Mutating an antibody Fv against a MoaD/ThiS family protein

The site on this MoaD/ThiS family protein from Planctomycetia poses a mixed chemical problem. Its strands offer greasy side chains that favor burial, while nearby acidic groups and exposed loop backbone need polar partners or water. A binder has to accommodate both.

Target sequence: MINITVEFFGIPRQRTGEAEASVSLGNDQGTLAGLLHQLSRDFIDFGDTCVVDGQLDPLYIANRDGEEFLTDPASTLKDGDRILILSSDAGG

Starting antibody: VH: EVQLLESGGGLVQPGGSLRLTCATSGFSSDNYALSWVRQAPGKGLEWVSSYVEIIGRTYYADSVKGRFTISRDNSKSTLSLHMNSLRAEDSALYFCAKFQITPGKHLYSHSWGQGTLVTVSS VL: DIQMTQSPSTLSASVGDRVTITCRASQSNIKFLAWYQQKPGKAPKLLIYTTSNLESGVPSRFSGSGSGTEFTLTISSLQPDDFATYYCQHSTLKRSTFGQGTKVEIK

Computed backbone of the complex, before any changes:
Amino acid sequence: MINITVEFFGIPRQRTGEAEASVSLGNDQGTLAGLLHQLSRDFIDFGDTCVVDGQLDPLYIANRDGEEFLTDPASTLKDGDRILILSSDAGG
Amino acid sequence: EVQLLESGGGLVQPGGSLRLTCATSGFSSDNYALSWVRQAPGKGLEWVSSYVEIIGRTYYADSVKGRFTISRDNSKSTLSLHMNSLRAEDSALYFCAKFQITPGKHLYSHSWGQGTLVTVSS
Amino acid sequence: DIQMTQSPSTLSASVGDRVTITCRASQSNIKFLAWYQQKPGKAPKLLIYTTSNLESGVPSRFSGSGSGTEFTLTISSLQPDDFATYYCQHSTLKRSTFGQGTKVEIK
């Protein structure tokens, strides 16, 4: 089991109604895809509007603790990770 | 067009304080970081501090933590760097730069000011 | 902490030479770099973003590549305007890191 803290900004924050959430993932769910699946169950409006086919809609960004952008659904997560989910305003 | 203009540099004694200001204009989105990057005479570029607009957070290089404070005033289109407890090694040309966020990739900057010089000496 | 180590620190070359500057990242999860040119008394100028994309208005003799922890800036045929200092850069939301610079001088 791994425990993830998620911070929401912009539209993701509006869709969850939360600035922050704690998520526990099983060993085989310790990926970005696993996190997004669990968040979609916990926050229906977020799942319906921000997640497409198990991935963030391209308008949104996942980032590990301000240090690393995560794009691959298979990106591994570890216990204690803090994941930021942002609105993207794709600049030129 | 993005424009950045630094001001507020000057000569200051060790232990003193100084406020740098960067006038900003021409921004079309909030998908950026505004940064101070400094360059000591004859030396390389060193990142100092950033304000990341999209998340509303500030970050500092270890060398300036606790001494420098960055702030953004969108109503006046300014970025400020308040520098306290200045040391000789803080002497540098200070650039203001806009770092574009490319989703899922990284940050880089098309837009730099021309810099304002800070000299810390007795 | 992420470190970007450039080599060489100084490079002497003649007009027409092929020049290669290397930047090594201290961590393998660094996938994208930018390259800047800086002349004395001037602000840095972006050349390459996202490792290999040429910035608009930059001559095609400049190119970037890289994978793993090794990234390169190449100037295919050095011109007089290319004598300058070059920096690689990686940035996250939380911090930005520059290489220490490579000065390209006339031989």

All structures and binding effects here come from evaluating computer-modelled interfaces, and none is measured. Numbering is sequential along each chain. Antibody residues are marked VH or VL, and unmarked residues are the target's. Each mutant is built on the running best, initially the starting antibody.

1. Q: VL Thr92, in CDR-L3, hydrogen-bonds to the backbone of target Gly66 and rests against Glu67. What's the likely effect of VL Thr92Ser? A: Likely no real change in binding, so it is not kept. Serine preserves both contacts, suggesting that threonine's methyl is dispensable. Elsewhere, VH Gln100 and VH Tyr108 reach target Gly92.

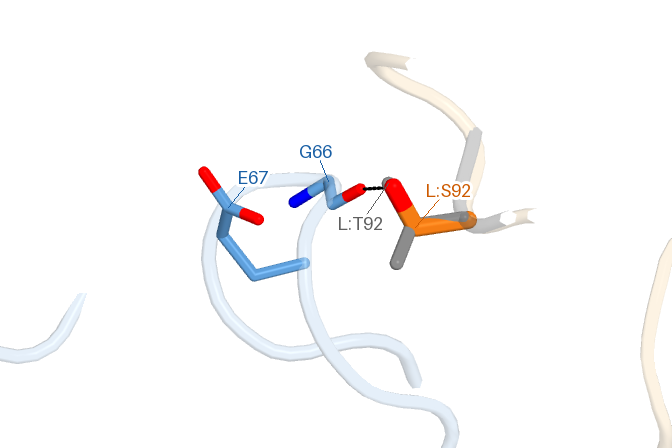
VL Thr92Ser beside target Gly66 and Glu67, with the old side chain gray, the new one orange and target residues blue. Here and below, any dashes link polar atoms that lie close in one sampled model; the text goes by what most predictions agree on, which may be fewer bonds.

2. Q: VH Ile54 in CDR-H2 grazes target Ser87, and VH His106 in CDR-H3 grazes Phe69. Is VH Ile54Arg + His106Asn predicted to bind more strongly or weakly than the running best? A: Far more weakly, and it is dropped. No reliable binding mode emerges. A long, charged arginine may fit poorly where isoleucine sat, but neither mutation is tested alone.

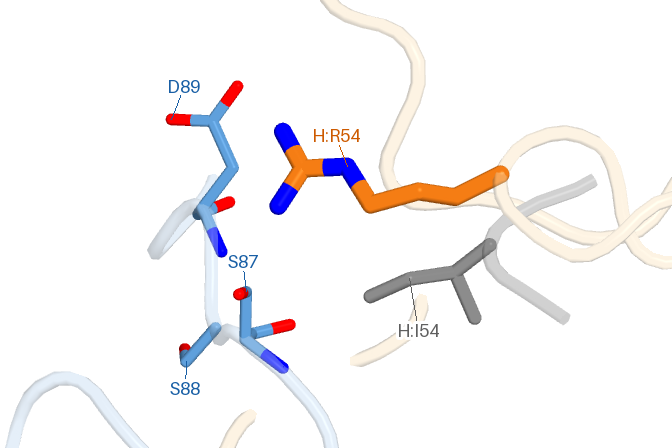
VH Ile54Arg laid onto the earlier pose, near target Ser87, Ser88 and Asp89.

3. Q: VH Ile54 brushes target Ser87, VH Gln100 has no steady partner, and VH Gly104 lightly touches Ile61, Phe69 and Thr71. Would VH Ile54Ser + Gln100Tyr + Gly104Leu be a stronger or weaker candidate? A: Much weaker, the prediction suggests, so it is discarded. The antibody finds no convincing placement. Replacing glycine could crowd or reshape CDR-H3, and both VH Ile54 replacements remove a hydrophobic side chain, but the causes cannot be separated.

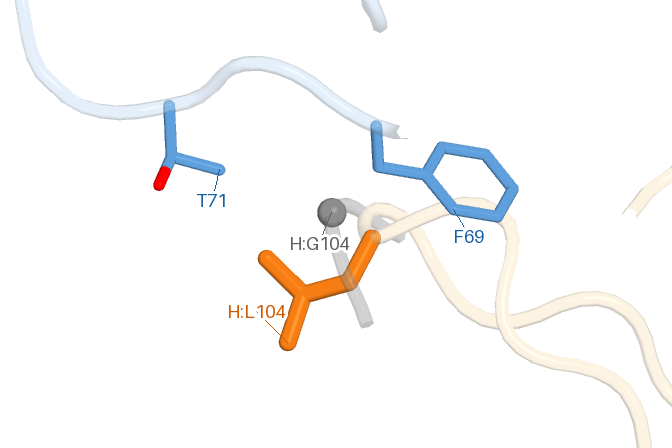
VH Gly104Leu overlaid on the earlier pose, with target Phe69 and Thr71.

4. Q: VH Leu107, in CDR-H3, lies against target Phe69. What happens to predicted affinity with VH Leu107Pro? A: It holds steady, and leucine stays. Proline makes no lasting contact, VH Ile101 leaves Phe69, and VL Lys94 loses its salt bridge to Asp65. However, VL Phe32 now meets Phe69, VL Asn29 meets Glu68 and VL Leu93 meets Leu86, which may compensate.

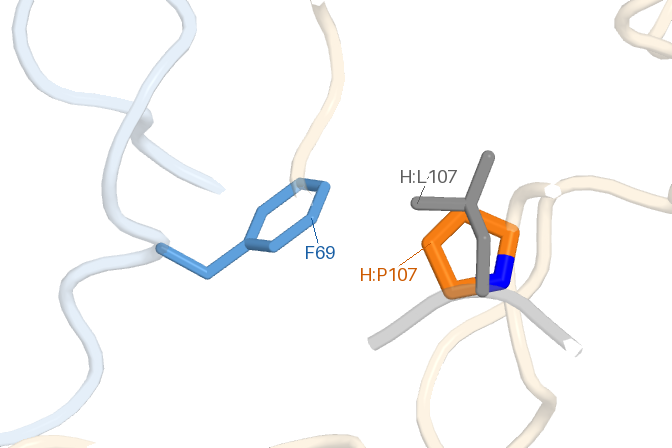
VH Leu107Pro next to target Phe69.

5. Q: In CDR-H1, VH Ser29 skims target Asp89 and VH Asn31 presses against it. VL Leu93 contacts Asn63, Gly66 and Phe69, with a backbone hydrogen bond to Gly66. Would you expect VH Ser29His + VH Asn31Tyr + VL Leu93Thr to destabilise the complex? A: Yes, likely severely, and the mutant is set aside. Its placement is uncertain. Added bulk near Asp89 and the loss of leucine's hydrophobic reach are both plausible causes.

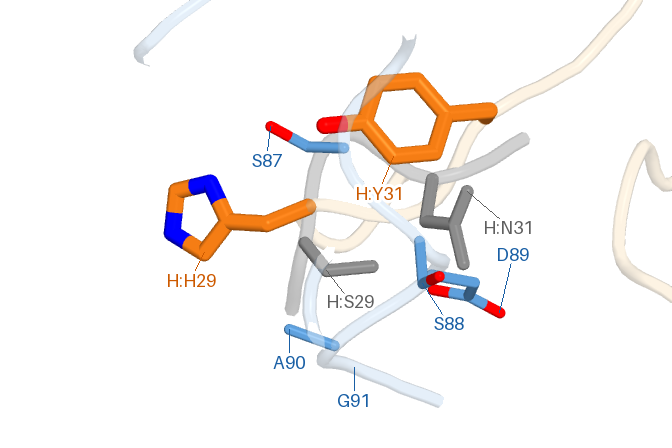
VH Asn31Tyr and VH Ser29His beside the target stretch from Ser87 to Gly91.

6. Q: VH Ile55 in CDR-H2 sits against target Phe9, while VH Asp30 and VL Ser96 have no steady partners. What's the likely effect of VH Asp30Tyr + VH Ile55Met + VL Ser96Val? A: Likely a gain in binding, making this the running best. Methionine still meets Phe9, and the other two remain uninvolved. VL Lys94 loses its packing against Glu67, and VL Arg95 its salt bridge there. Flexible methionine may suit the aromatic ring, but the contacts neither explain the gain nor single out a mutation.

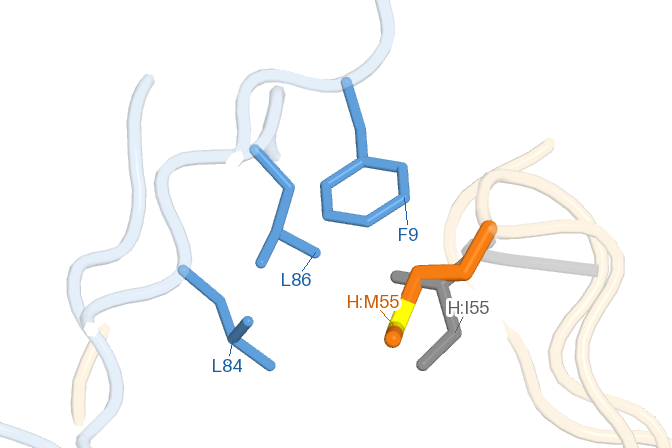
VH Ile55Met near target Phe9, Leu84 and Leu86.

7. Q: VL Leu93 nestles against target Asn63, Gly66 and Phe69, bonding to Gly66 through its backbone. Is VL Leu93Asp predicted to be a stronger or weaker binder than the running best? A: Far weaker, so leucine remains. No dependable pose is found. Aspartate probably gives up hydrophobic packing while bringing negative charge close to Asp65 and Glu67.

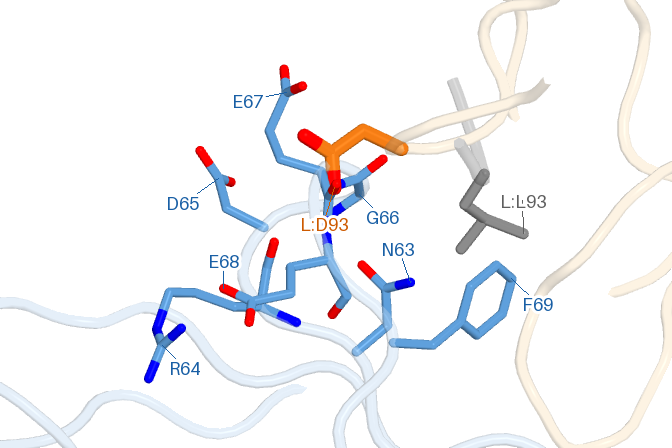
VL Leu93Asp laid onto the earlier pose, along target Asn63 to Phe69.

8. Q: Next to VL Leu93 and its contacts with target Asn63, Gly66 and Phe69, VL Lys94 forms salt bridges with Asp65 and Glu67 and hydrogen bonds to the Asp65 and Gly66 backbone. Would VL Leu93Val + Lys94Tyr be a stronger or weaker candidate? A: Much weaker by prediction, and it is not retained. The complex has no well-defined arrangement. Valine may be too short, and tyrosine cannot supply lysine's charge; either or both could be responsible.

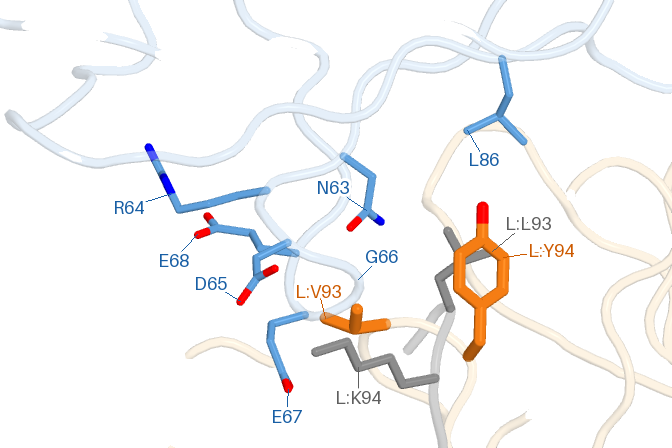
VL Leu93Val + Lys94Tyr overlaid on the earlier pose, with target Asn63 to Glu68 and Leu86.

9. Q: VH Ile101 just reaches target Ile61, VH Lys105 just reaches Phe69, and VL Leu93 lies against Asn63, Gly66 and Phe69. What happens to predicted affinity with VH Ile101Phe + VH Lys105Arg + VL Leu93Glu? A: It falls sharply, leaving the running best unchanged. No trustworthy pose appears. Glutamate plausibly repeats aspartate's charge mismatch, though the VH mutations may contribute.

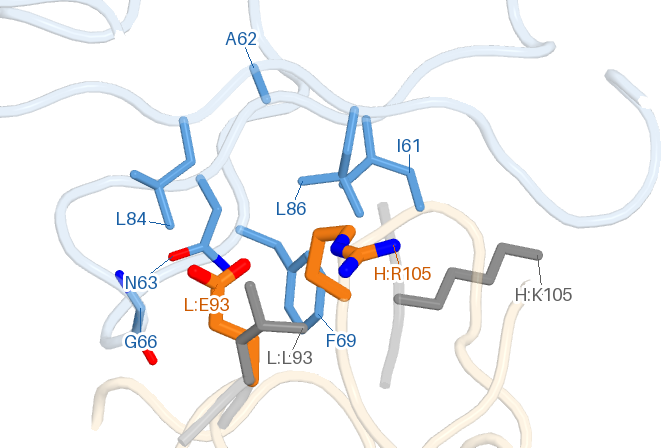
VL Leu93Glu and VH Lys105Arg on the earlier pose, near target Ile61, Asn63, Gly66 and Phe69.

10. Q: VH Ile101, in CDR-H3, makes only glancing contact with target Ile61. Would you expect VH Ile101Lys to destabilise the complex? A: Yes, likely greatly, so isoleucine stays. The antibody adopts a different pose in which lysine has no steady partner. Despite its light contact, isoleucine may support the loop's shape or occupy a spot too nonpolar for a charge.

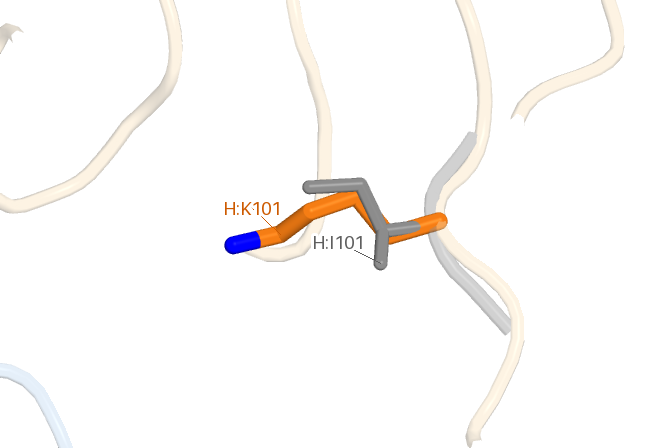
VH Ile101Lys with the old binder laid onto the new pose, and no target residue close enough to draw.

11. Q: VH His106 brushes target Phe69, VL Lys31 in CDR-L1 brushes Thr71, and VL Thr92 bonds to Gly66 while touching Glu67. What's the likely effect of VH His106Thr + VL Lys31Arg + VL Thr92Ser? A: Likely no real change in binding, and none is adopted. The new threonine and serine keep the old contacts, while arginine makes none consistently. VH Met55 gains Leu84 and VH Lys105 gains Phe69 and Thr71, perhaps offsetting the lost salt bridge between VL Lys94 and Glu67.

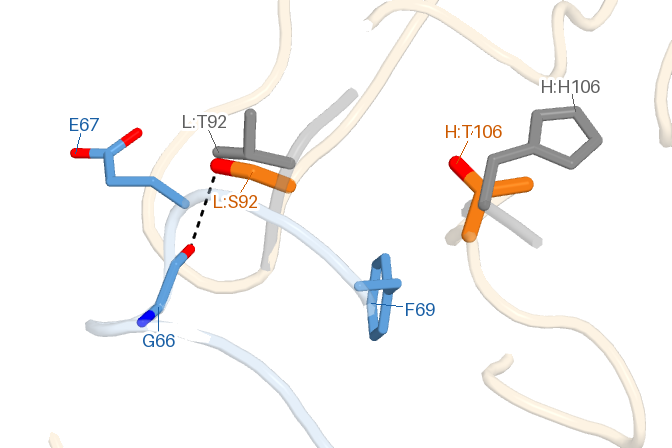
VL Thr92Ser and VH His106Thr with target Gly66, Glu67 and Phe69.

12. Q: VH Leu107 and VL Leu93 both touch target Phe69, and the latter also meets Asn63 and Gly66. Is VH Leu107Tyr + VL Leu93Phe predicted to bind more strongly or weakly than the running best? A: More weakly, so both leucines stay. Phenylalanine keeps the old contacts and adds Leu86, while tyrosine loses steady contact. The rings may fit less comfortably, but the contacts do not settle why: proline at VH 107 also lost Phe69, without penalty.

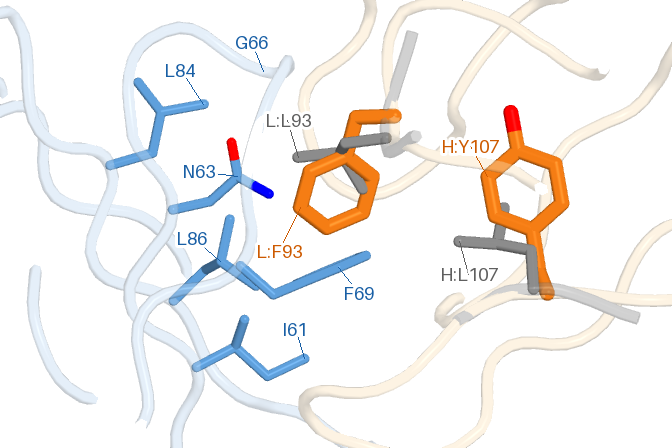
VL Leu93Phe and VH Leu107Tyr among target Ile61, Asn63, Gly66, Phe69, Leu84 and Leu86.

13. Q: VH Asn31, in CDR-H1, rests against target Ser88 and Asp89. Would VH Asn31Ala be a stronger or weaker candidate? A: Stronger, the prediction suggests, and it becomes the running best. Alanine keeps both contacts, VH Ile101 gains a backbone hydrogen bond with Asp89, and VH Ile54 reaches Leu86. The smaller side chain probably lets this target loop settle closer.

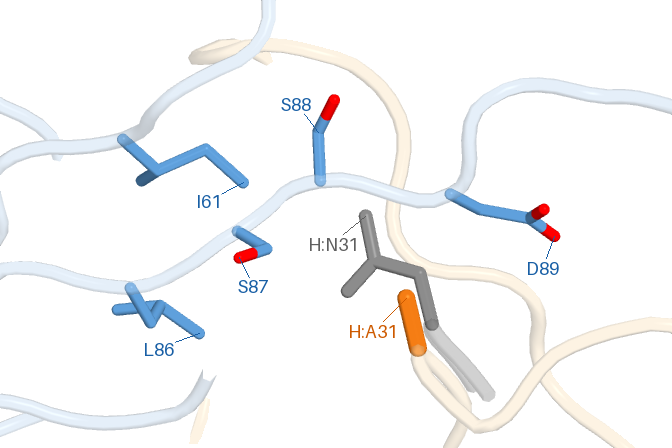
VH Asn31Ala with target Ile61 and Leu86 to Asp89.

14. Q: VH Thr102 in CDR-H3 grazes target Ile61 and Ser88, while VL Thr92 hydrogen-bonds to Gly66 and touches Glu67. What happens to predicted affinity with VH Thr102Pro + VL Thr92Val? A: It rises, and both are carried forward. Proline adds a light touch on Asp89. Valine keeps Glu67 but gives up the hydrogen bond, and VH Ile54 loses its packing on Leu86. Proline may stiffen CDR-H3 in a useful shape, though neither mutation can be credited alone.

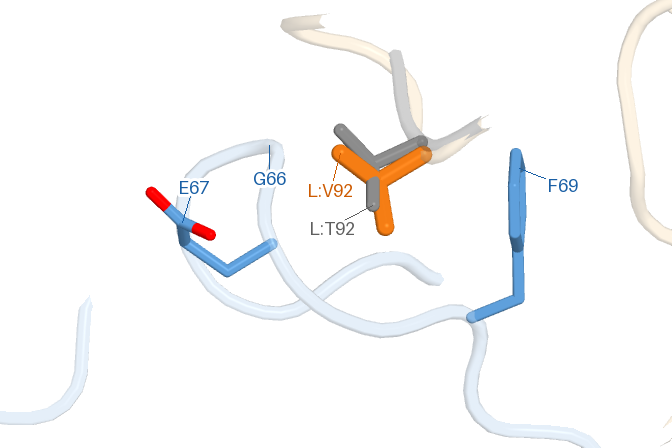
VL Thr92Val beside target Gly66, Glu67 and Phe69.

15. Q: VH Ala31 sits against target Ser88 and Asp89. Would you expect VH Ala31Tyr to destabilise the complex? A: Yes, it is likely destabilised, and alanine stays. Tyrosine keeps both contacts and adds Ser87, while VL Lys94 gains packing on Asp65. Since alanine outperforms both asparagine and tyrosine, small size appears to matter more here than extra contact.

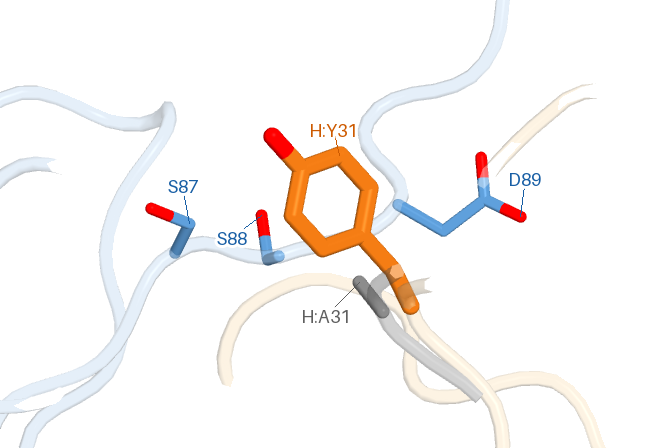
VH Ala31Tyr beside target Ser87, Ser88 and Asp89.

The overall best is mutant 14, carrying VH Asp30Tyr + Asn31Ala + Ile55Met + Thr102Pro and VL Thr92Val + Ser96Val. It is predicted to bind far better than the starting antibody, with a confidently modelled interface.

Final antibody: VH: EVQLLESGGGLVQPGGSLRLTCATSGFSSYAYALSWVRQAPGKGLEWVSSYVEIMGRTYYADSVKGRFTISRDNSKSTLSLHMNSLRAEDSALYFCAKFQIPPGKHLYSHSWGQGTLVTVSS VL: DIQMTQSPSTLSASVGDRVTITCRASQSNIKFLAWYQQKPGKAPKLLIYTTSNLESGVPSRFSGSGSGTEFTLTISSLQPDDFATYYCQHSVLKRVTFGQGTKVEIK

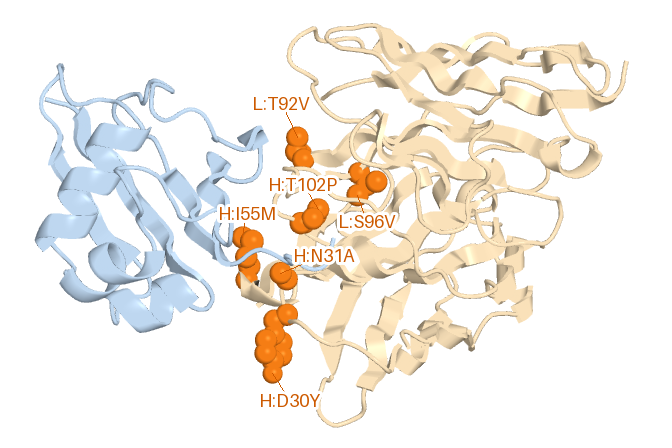
The final complex, with the target pale blue, the antibody pale orange and side chains that differ from the start as orange spheres.

What does this target want? The predictions favor a CDR-L3 that pairs backbones with target Gly66, using leucine at VL 93 against Asn63 and positive charges at VL Lys94 and VL Arg95 for Asp65 and Glu67. VL 92 appears not to need a hydroxyl.

On the strands, the favored design sets hydrophobic VH Ile54 and VH Met55 against Phe9, VH Leu107 against Phe69, and VH Arg57 opposite Glu7. At the target's tail, it keeps VH 31 small, lays VH Pro103 against Ser88 and Ala90, and hydrogen-bonds to Asp89 through VH Ser29 and the VH Ile101 backbone, and to Gly92 through VH Tyr108.

The predictions disfavor aspartate at VL 93, lysine at VH 101 and bulk at VH 31. Replacing VH Ile54, VH Gly104 or VL Lys94 also looks risky, although that evidence comes only from combined mutations.